Fitting a nanobody to a thioredoxin family protein

A leucine on a beta strand marked this site on a thioredoxin family protein from Microcella, offering a nanobody both a greasy side chain to lean against and a backbone to hydrogen bond with. Every structure and binding change described here was computed, and none was measured.

The target sequence: MPEQITIEVVHIDECPNWAETAEDLRGLLAELGRDDLDVDVRRVTTGNEALAAGFAGSPTILIDGDDPFPHGEPTGELACRVYVTEAGLRGRPSREQLRALLAEHLGA

The starting nanobody: QVQLVESGGGLVQAGGSLRLSCAASGFTISTFWAAWYRQAPGKEREWVAAINSGGSTTRYADSVKGRFTISRDNAKNTVYLQMNSLKPEDTAVYYCNVRRLLPDGRDLDYWGQGTQVTVSA

Predicted complex (target, then binder):
């Protein structure tokens, strides 16, 4: 049986990097032969929604409900998130970070 | 007027230590991520270390992991880089950076002028 995981991108509308992040995840899944997996996008609008969703700044990426990035503590603050990438501080994970993340979870 | 000023650079022998400071003025850094970058002659600027606004999360490039420590003192509006076990390969101009992404689309991205670190064999 192929490995089954859930993938969510949790976002607020005001921080637009979620769209490119979701597109990269979908493209990477296709490259890995796993376009059978969905990337679910989840919009939050209140602090209570953010806490319930495990939101740690937009975009938050959850694999099986867990945030794999180091600054992943849930927060009620509706804010944009800074990611530490191989090239420095950015507003989203790099494509390479997303590739590594998916390979780790799908290669088991 | 927004300004970051690095200090603490200099000449040091291999195996030695230096502590860089980055002092901010004209704004408060407590809500910003902070990072250090470096640029050696003839090379592109590379990321070295990062710390989140509260100081609870730190990240390092592989080349400096275990030797360098980033820290911050929000009350003093200052970011630090402790550099131990220095190697000639660490020779570079070191730049302080702070960054905050606002929900209204503004990207606050401030840089210092750099401080020279030279590590002799």
């Amino acid at each position: 049986m192929p490995e089954q995981i859930t993938i969510e991108v949790v976002h607020i509308d005001e921080c637009p990097n979620w769209a490119e992040t979701a597109e990269d995840l979908r493209g990477l899944l296709a490259e890995l032969g796993r376009d059978d997996l969905d990337v679910d996008v989840r919009r939050v609008t209140t602090g209570n929604e953010a806490l319930a969703a495990g939101f740690a700044g937009s975009p938050t990426i959850l694999i099986d409900g867990d945030d794999p990035f180091p600054h992943g503590e849930p927060t009620g603050e509706l804010a944009c998130r800074v990611y530490v990438t191989e090239a420095g501080l950015r507003g989203r994970p790099s494509r390479e970070q997303l590739r590594a993340l998916l390979a780790e979870h799908l290669g088991a | 007027q927004v300004q970051l000023v690095e200090s603490g650079g200099g000449l040091v022998q291999a195996g030695g230590s230096l502590r860089l400071s980055c002092a901010a003025s004209g704004f408060t850094i407590s809500t910003f991520w902070a990072a250090w970058y470096r640029q050696a002659p003839g090379k592109e600027r590379e990321w070295v270390a990062a710390i989140n606004s509260g100081g609870s999360t730190t990240r390092y490039a592989d080349s400096v992991k275990g030797r360098f420590t980033i820290s911050r003192d929000n009350a003093k509006n200052t970011v630090y880089l402790q550099m131990n076990s220095l190697k000639p390969e660490d020779t570079a101009v070191y730049y302080c950076n702070v960054r905050r992404l606002l929900p209204d689309g503004r990207d606050l991205d401030y840089w210092g002028q750099g401080t020279q670190v030279t590590v002799s064999a």

Numbering runs sequentially along each chain, without an antibody scheme. That leucine was the target's Leu89, and at the start it touched the binder's Trp33 and Ala35 in CDR1, Tyr37 in the framework and Arg99 in CDR3. CDR2 lay near the target's Pro70 and Val84. A script chose the mutations, and each variant was compared with its parent sequence, the best design up to that point.

R59L, in CDR2, was predicted to favour binding. Arg59 had rested against the target's Pro70 and Val84, and leucine kept only Pro70. The binder's Trp33 and Trp47 also lost some contact, but its Tyr37 gained backbone hydrogen bonds to the target's Thr85 and Gly88. An uncharged side chain may have suited this nonpolar patch better, and the variant became the parent sequence.

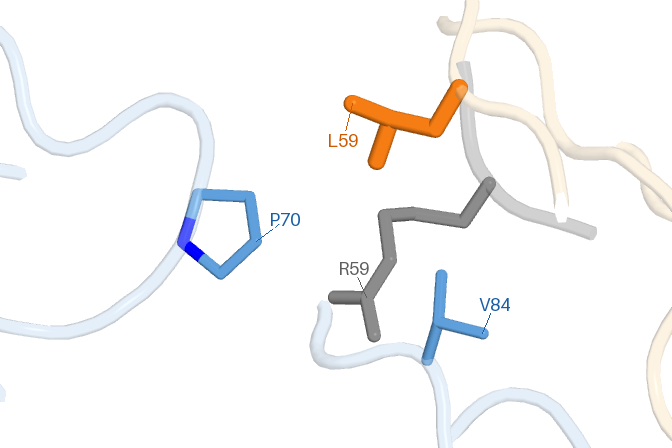
R59L beside the target's Pro70 and Val84, with the old side chain in gray, the new one in orange and target residues in blue. Each close-up shows one of several predicted models, with close polar atoms joined by dashes; the text counts only contacts that most of the models share.

A50L, also in CDR2, performed far worse than the parent in the model. Alanine had just grazed the target's Val84, whereas leucine reached Leu89. Meanwhile the binder's Asn97 lost its packing against Leu89, and Tyr37 its contact with the target's Glu86, suggesting that the extra bulk disturbed the fit nearby.

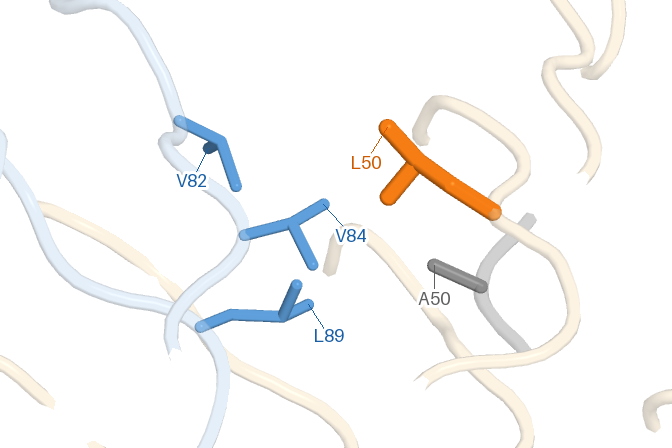
A50L with the target's Val82, Val84 and Leu89.

L59M was predicted to be a weaker binder than the parent. Methionine traded the target's Pro70 for His71, while the binder's Trp33 lost His71 and Asn97 lost its packing against Leu89. Being hydrophobic was apparently not enough here, and leucine's shorter, branched shape may have mattered.

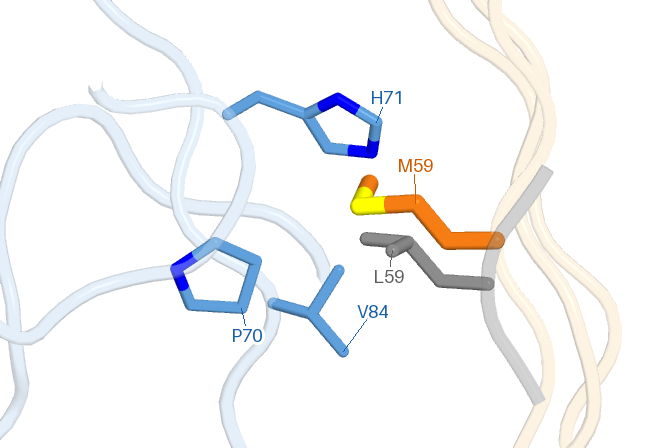
L59M with the target's Pro70, His71 and Val84.

W33T, in CDR1, came out as strongly affinity-reducing in the calculation. Tryptophan had spanned the target's His71 and Val82, and with threonine the model could not place the binder reliably. A small polar side chain probably could not cover what the broad ring had.

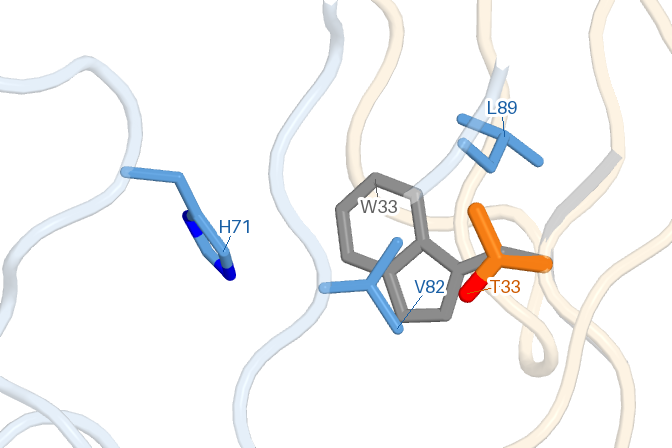
W33T laid onto the parent's pose, with the target's His71, Val82 and Leu89.

T57I, in CDR2, left predicted affinity about level. Both side chains lay against the target's His71, although the binder's Trp33 lost its own contact there. Threonine's hydroxyl seemed dispensable, but with no clear gain the parent kept Thr57.

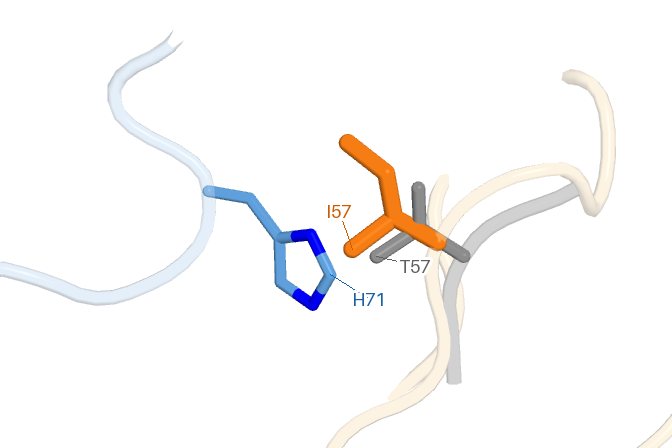
T57I next to the target's His71.

L59G/V98I/G105R was expected to bind much less tightly than the parent. Glycine removed the side chain that met the target's Pro70, while the other mutations enlarged CDR3 residues that had only brushed its Leu89 and Glu14. No dependable binding arrangement emerged, and the blame could not be assigned to any one mutation.

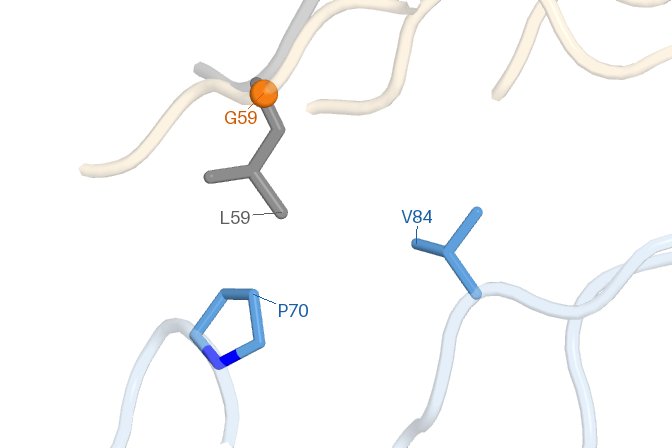
L59G with the target's Pro70 and Val84.

With N52E/R99W/L101D, the modelled interaction was disfavoured. The binder sat differently, and position 52 still made no lasting contact. Trp99 covered the target's Val82, Leu89 and Arg90 but lacked arginine's hydrogen bond to the Leu89 backbone. Asp101 gave up leucine's packing against the target's Cys80 and Val82 and hydrogen bonded to Asn17 and the Gly91 backbone. Losing that nonpolar contact may have hurt, though the mutations were not tested separately.

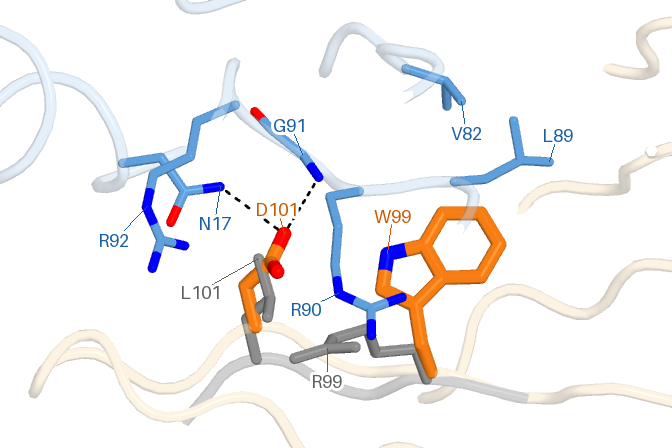
L101D and R99W near the target's Asn17, Val82, Leu89 and Arg90, with the old binder laid onto the new pose.

T57H fared far worse than the parent in the prediction. Histidine touched the target's His71 just as threonine had, so the contacts did not explain the drop. Since isoleucine was tolerated, this position may prefer a beta-branched side chain to a ring.

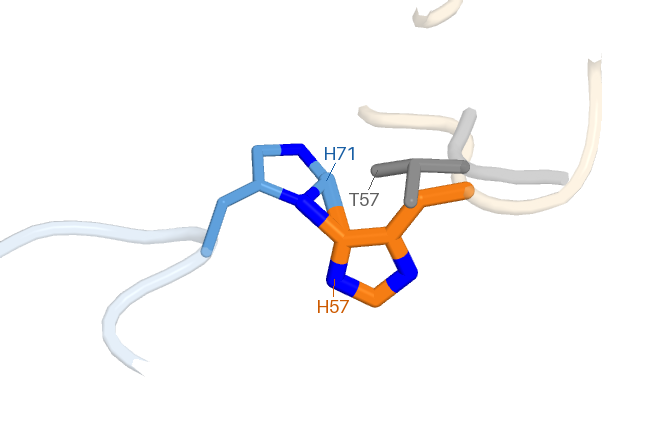
T57H next to the target's His71.

Compared with the parent, W33V was predicted to be much the weaker binder. Like threonine, valine left the model without a convincing complex. Valine is nonpolar, so the shared problem was probably the loss of tryptophan's size and flat surface over the target's His71 and Val82.

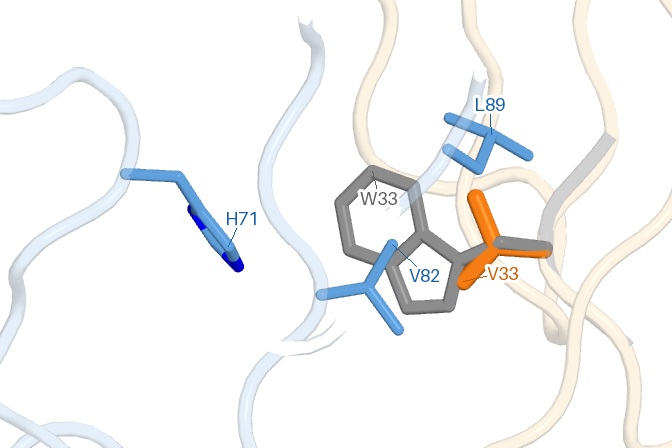
W33V laid onto the parent's pose, with the target's His71, Val82 and Leu89.

A34V, in CDR1, was computed to reduce affinity sharply. Either residue only skimmed the target's Leu89. The binder's Asp109 gained a salt bridge to the target's Arg90, but Tyr37, Asn97 and Leu101 lost packing against the target's Glu86, Leu89 and Val82, respectively. The larger side chain may have acted indirectly, by nudging its neighbours.

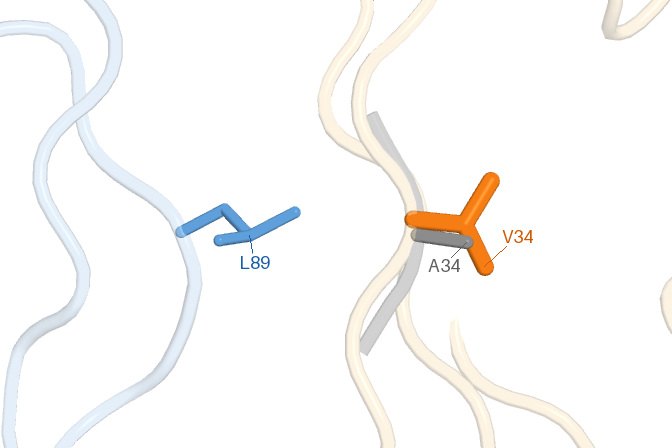
A34V near the target's Leu89.

A35V/L59Y/L101Y brought a large predicted loss of affinity. The binder adopted another orientation, with Val35 still against the target's Leu89. Tyr59 left Pro70 for His71 and Val82, hydrogen bonding to the latter's backbone, and Tyr101 left Cys80 and Val82 for Pro16 while staying at Gly91. Together, the larger side chains may not have fitted the original arrangement.

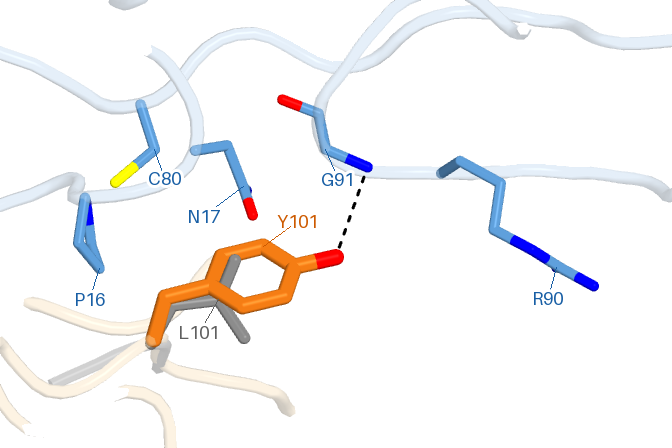
L101Y near the target's Pro16, Cys80 and Gly91, with the old binder laid onto the new pose.

A50E was expected to bind far more weakly than the parent. The model found no trustworthy placement once glutamate replaced the alanine beside the target's Val84. Burying a charge there would be costly, but leucine had also done badly, so limited room was the likelier common cause.

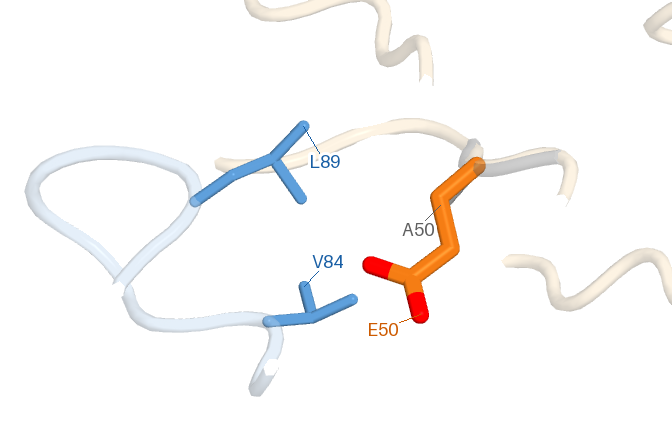
A50E laid onto the parent's pose, with the target's Val84 and Leu89.

A50G/N97D/D104Q was disfavoured in the calculation. Gly50 lost alanine's light touch on the target's Val84, while Asp97 kept asparagine's packing and backbone hydrogen bond at Leu89. Gln104 lost the main-chain hydrogen bond that Asp104 had made with the target's Glu14, and the binder's Tyr37 lost Glu86. Any of these changes could have contributed.

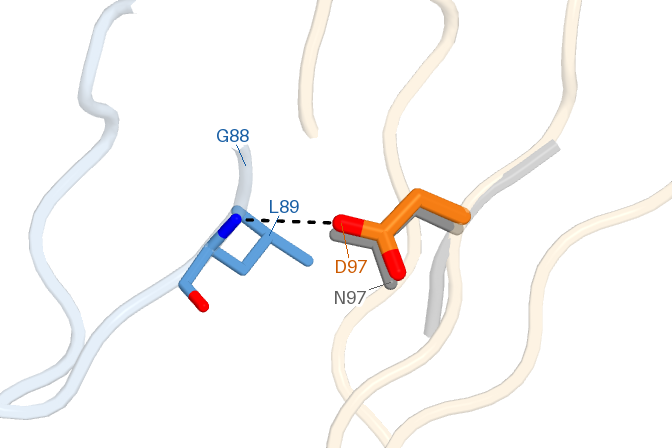
N97D with the target's Gly88 and Leu89.

L102I, in CDR3, outperformed the parent in the model. Leucine had made no consistent contact, and isoleucine only grazed the target's Cys80. However, the neighbouring Pro103 now settled against the target's Ile12, Cys15 and Cys80, while Leu101 let go of Cys80 and Gly91. The benefit probably came from reshaping the loop, and this variant became the parent sequence.

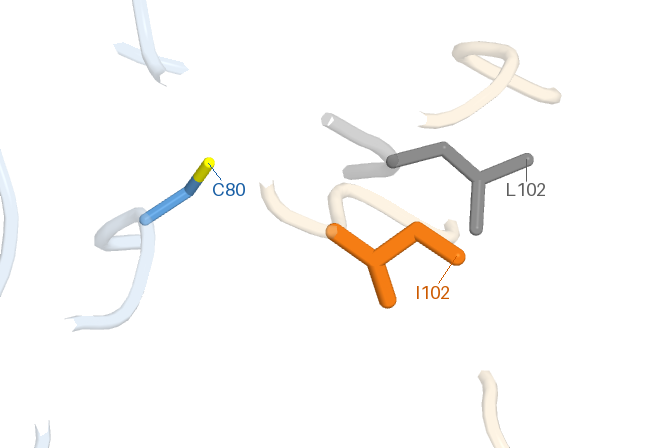
L102I near the target's Cys80.

R99L/I102E/D104G was predicted to be a stronger binder than that new parent. Leu99 lost arginine's hydrogen bond to the target's Leu89 backbone but stayed against Leu89 and Arg90 and added Val82. Glu102 made only glancing contacts, and Gly104 kept the main-chain hydrogen bond to the target's Glu14. The binder's Tyr37 gained a bond to the Leu89 backbone, its Leu101 regained Cys80 and Gly91, and its Leu59 lost Pro70. Removing like-charge pairings, Arg99 near Arg90 and Asp104 near Glu14, plausibly helped, although neither change was isolated. All three mutations were carried forward.

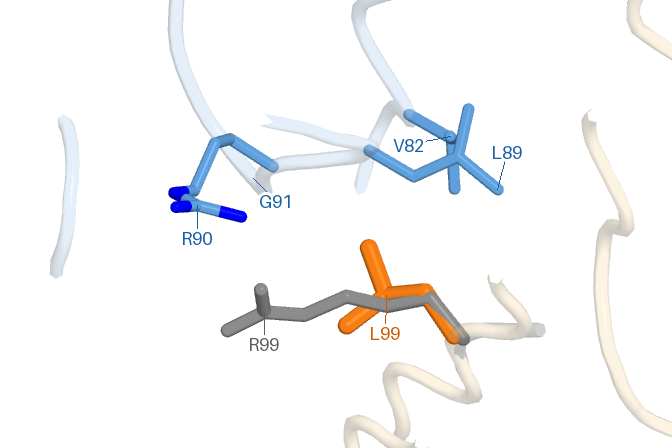
R99L with the target's Val82, Leu89, Arg90 and Gly91.

A35I/L59P/L101T was modelled as strongly affinity-reducing. Ile35 and Pro59 kept their target partners, Leu89 and His71, but the binder docked differently. Thr101 left the target's Cys80, Val82 and Gly91 for Pro16 and Asn17. Every replacement of Leu101 had coincided with a changed orientation, suggesting an anchoring role, though other mutations always came along.

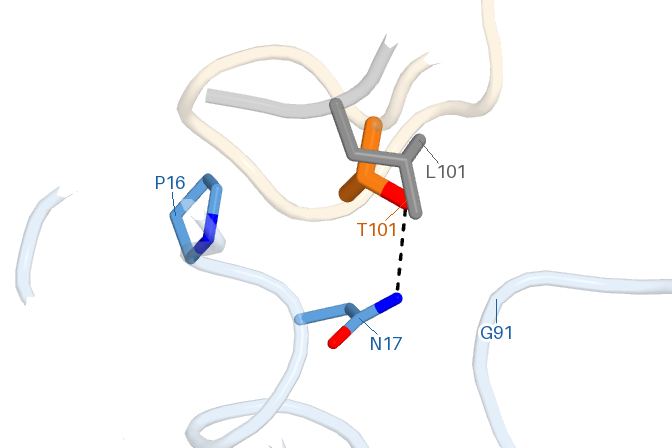
L101T near the target's Pro16, Asn17 and Gly91, with the old binder laid onto the new pose.

L99P produced a steep fall in predicted affinity. Proline kept the target's Leu89 but lost Val82 and Arg90. The binder shifted, making new CDR3 contacts around the target's Pro16 and Asn17, while its Tyr37 and Asn97 lost backbone hydrogen bonds to Thr85 and Leu89. Proline's short reach and constrained backbone probably both worked against it.

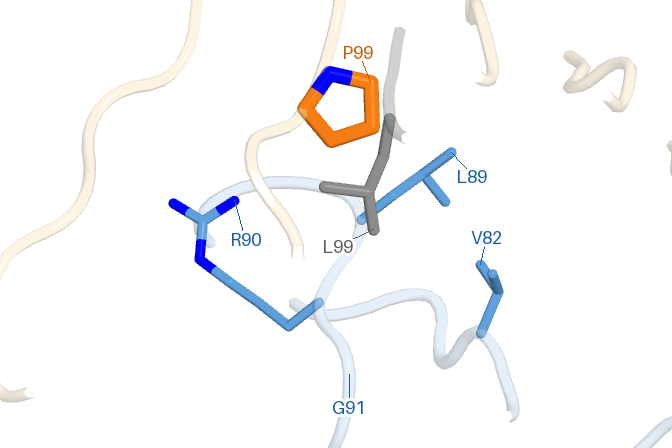
L99P with the target's Val82, Leu89, Arg90 and Gly91.

The best design overall carried R59L/R99L/L102E/D104G. It had a confidently modelled interface and was predicted to bind far better than the starting nanobody.

The final sequence: QVQLVESGGGLVQAGGSLRLSCAASGFTISTFWAAWYRQAPGKEREWVAAINSGGSTTLYADSVKGRFTISRDNAKNTVYLQMNSLKPEDTAVYYCNVLRLEPGGRDLDYWGQGTQVTVSA

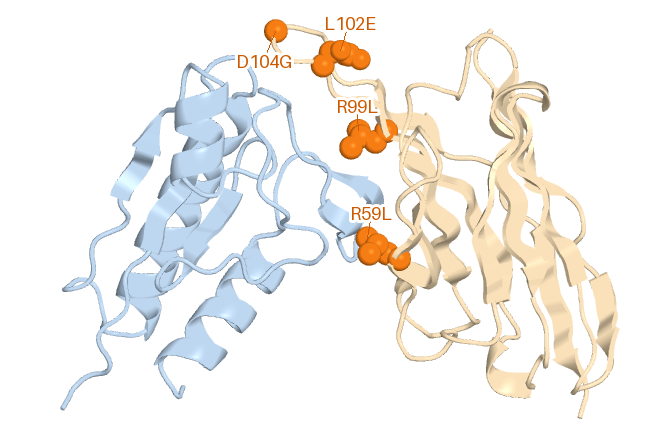
The final complex, with the target in pale blue, the binder in pale orange and side chains that differ from the start as orange spheres.

The predictions favoured a binder that combined nonpolar packing on the target's Val82, Val84 and Leu89 with hydrogen bonds to its backbone at Thr85, Gly88 and Leu89. The binder's Tyr37 and Asn97 supplied those bonds, while the packing came from large aromatics at 33 and 47, alanine at 35 and leucines at 99 and 101. Near the target's His71, the model preferred leucine at 59 and threonine or isoleucine at 57. Further along CDR3, Pro103 nestled against the target's cysteines, Gly104 bonded to the Glu14 backbone and Asp109 paired with Arg90.

The predictions argued against shrinking the binder's Trp33, enlarging Ala34 or Ala50, and placing histidine at 57 or proline at 99. More tentatively, they favoured keeping Leu101 and avoiding like charges beside the target's Arg90 and Glu14.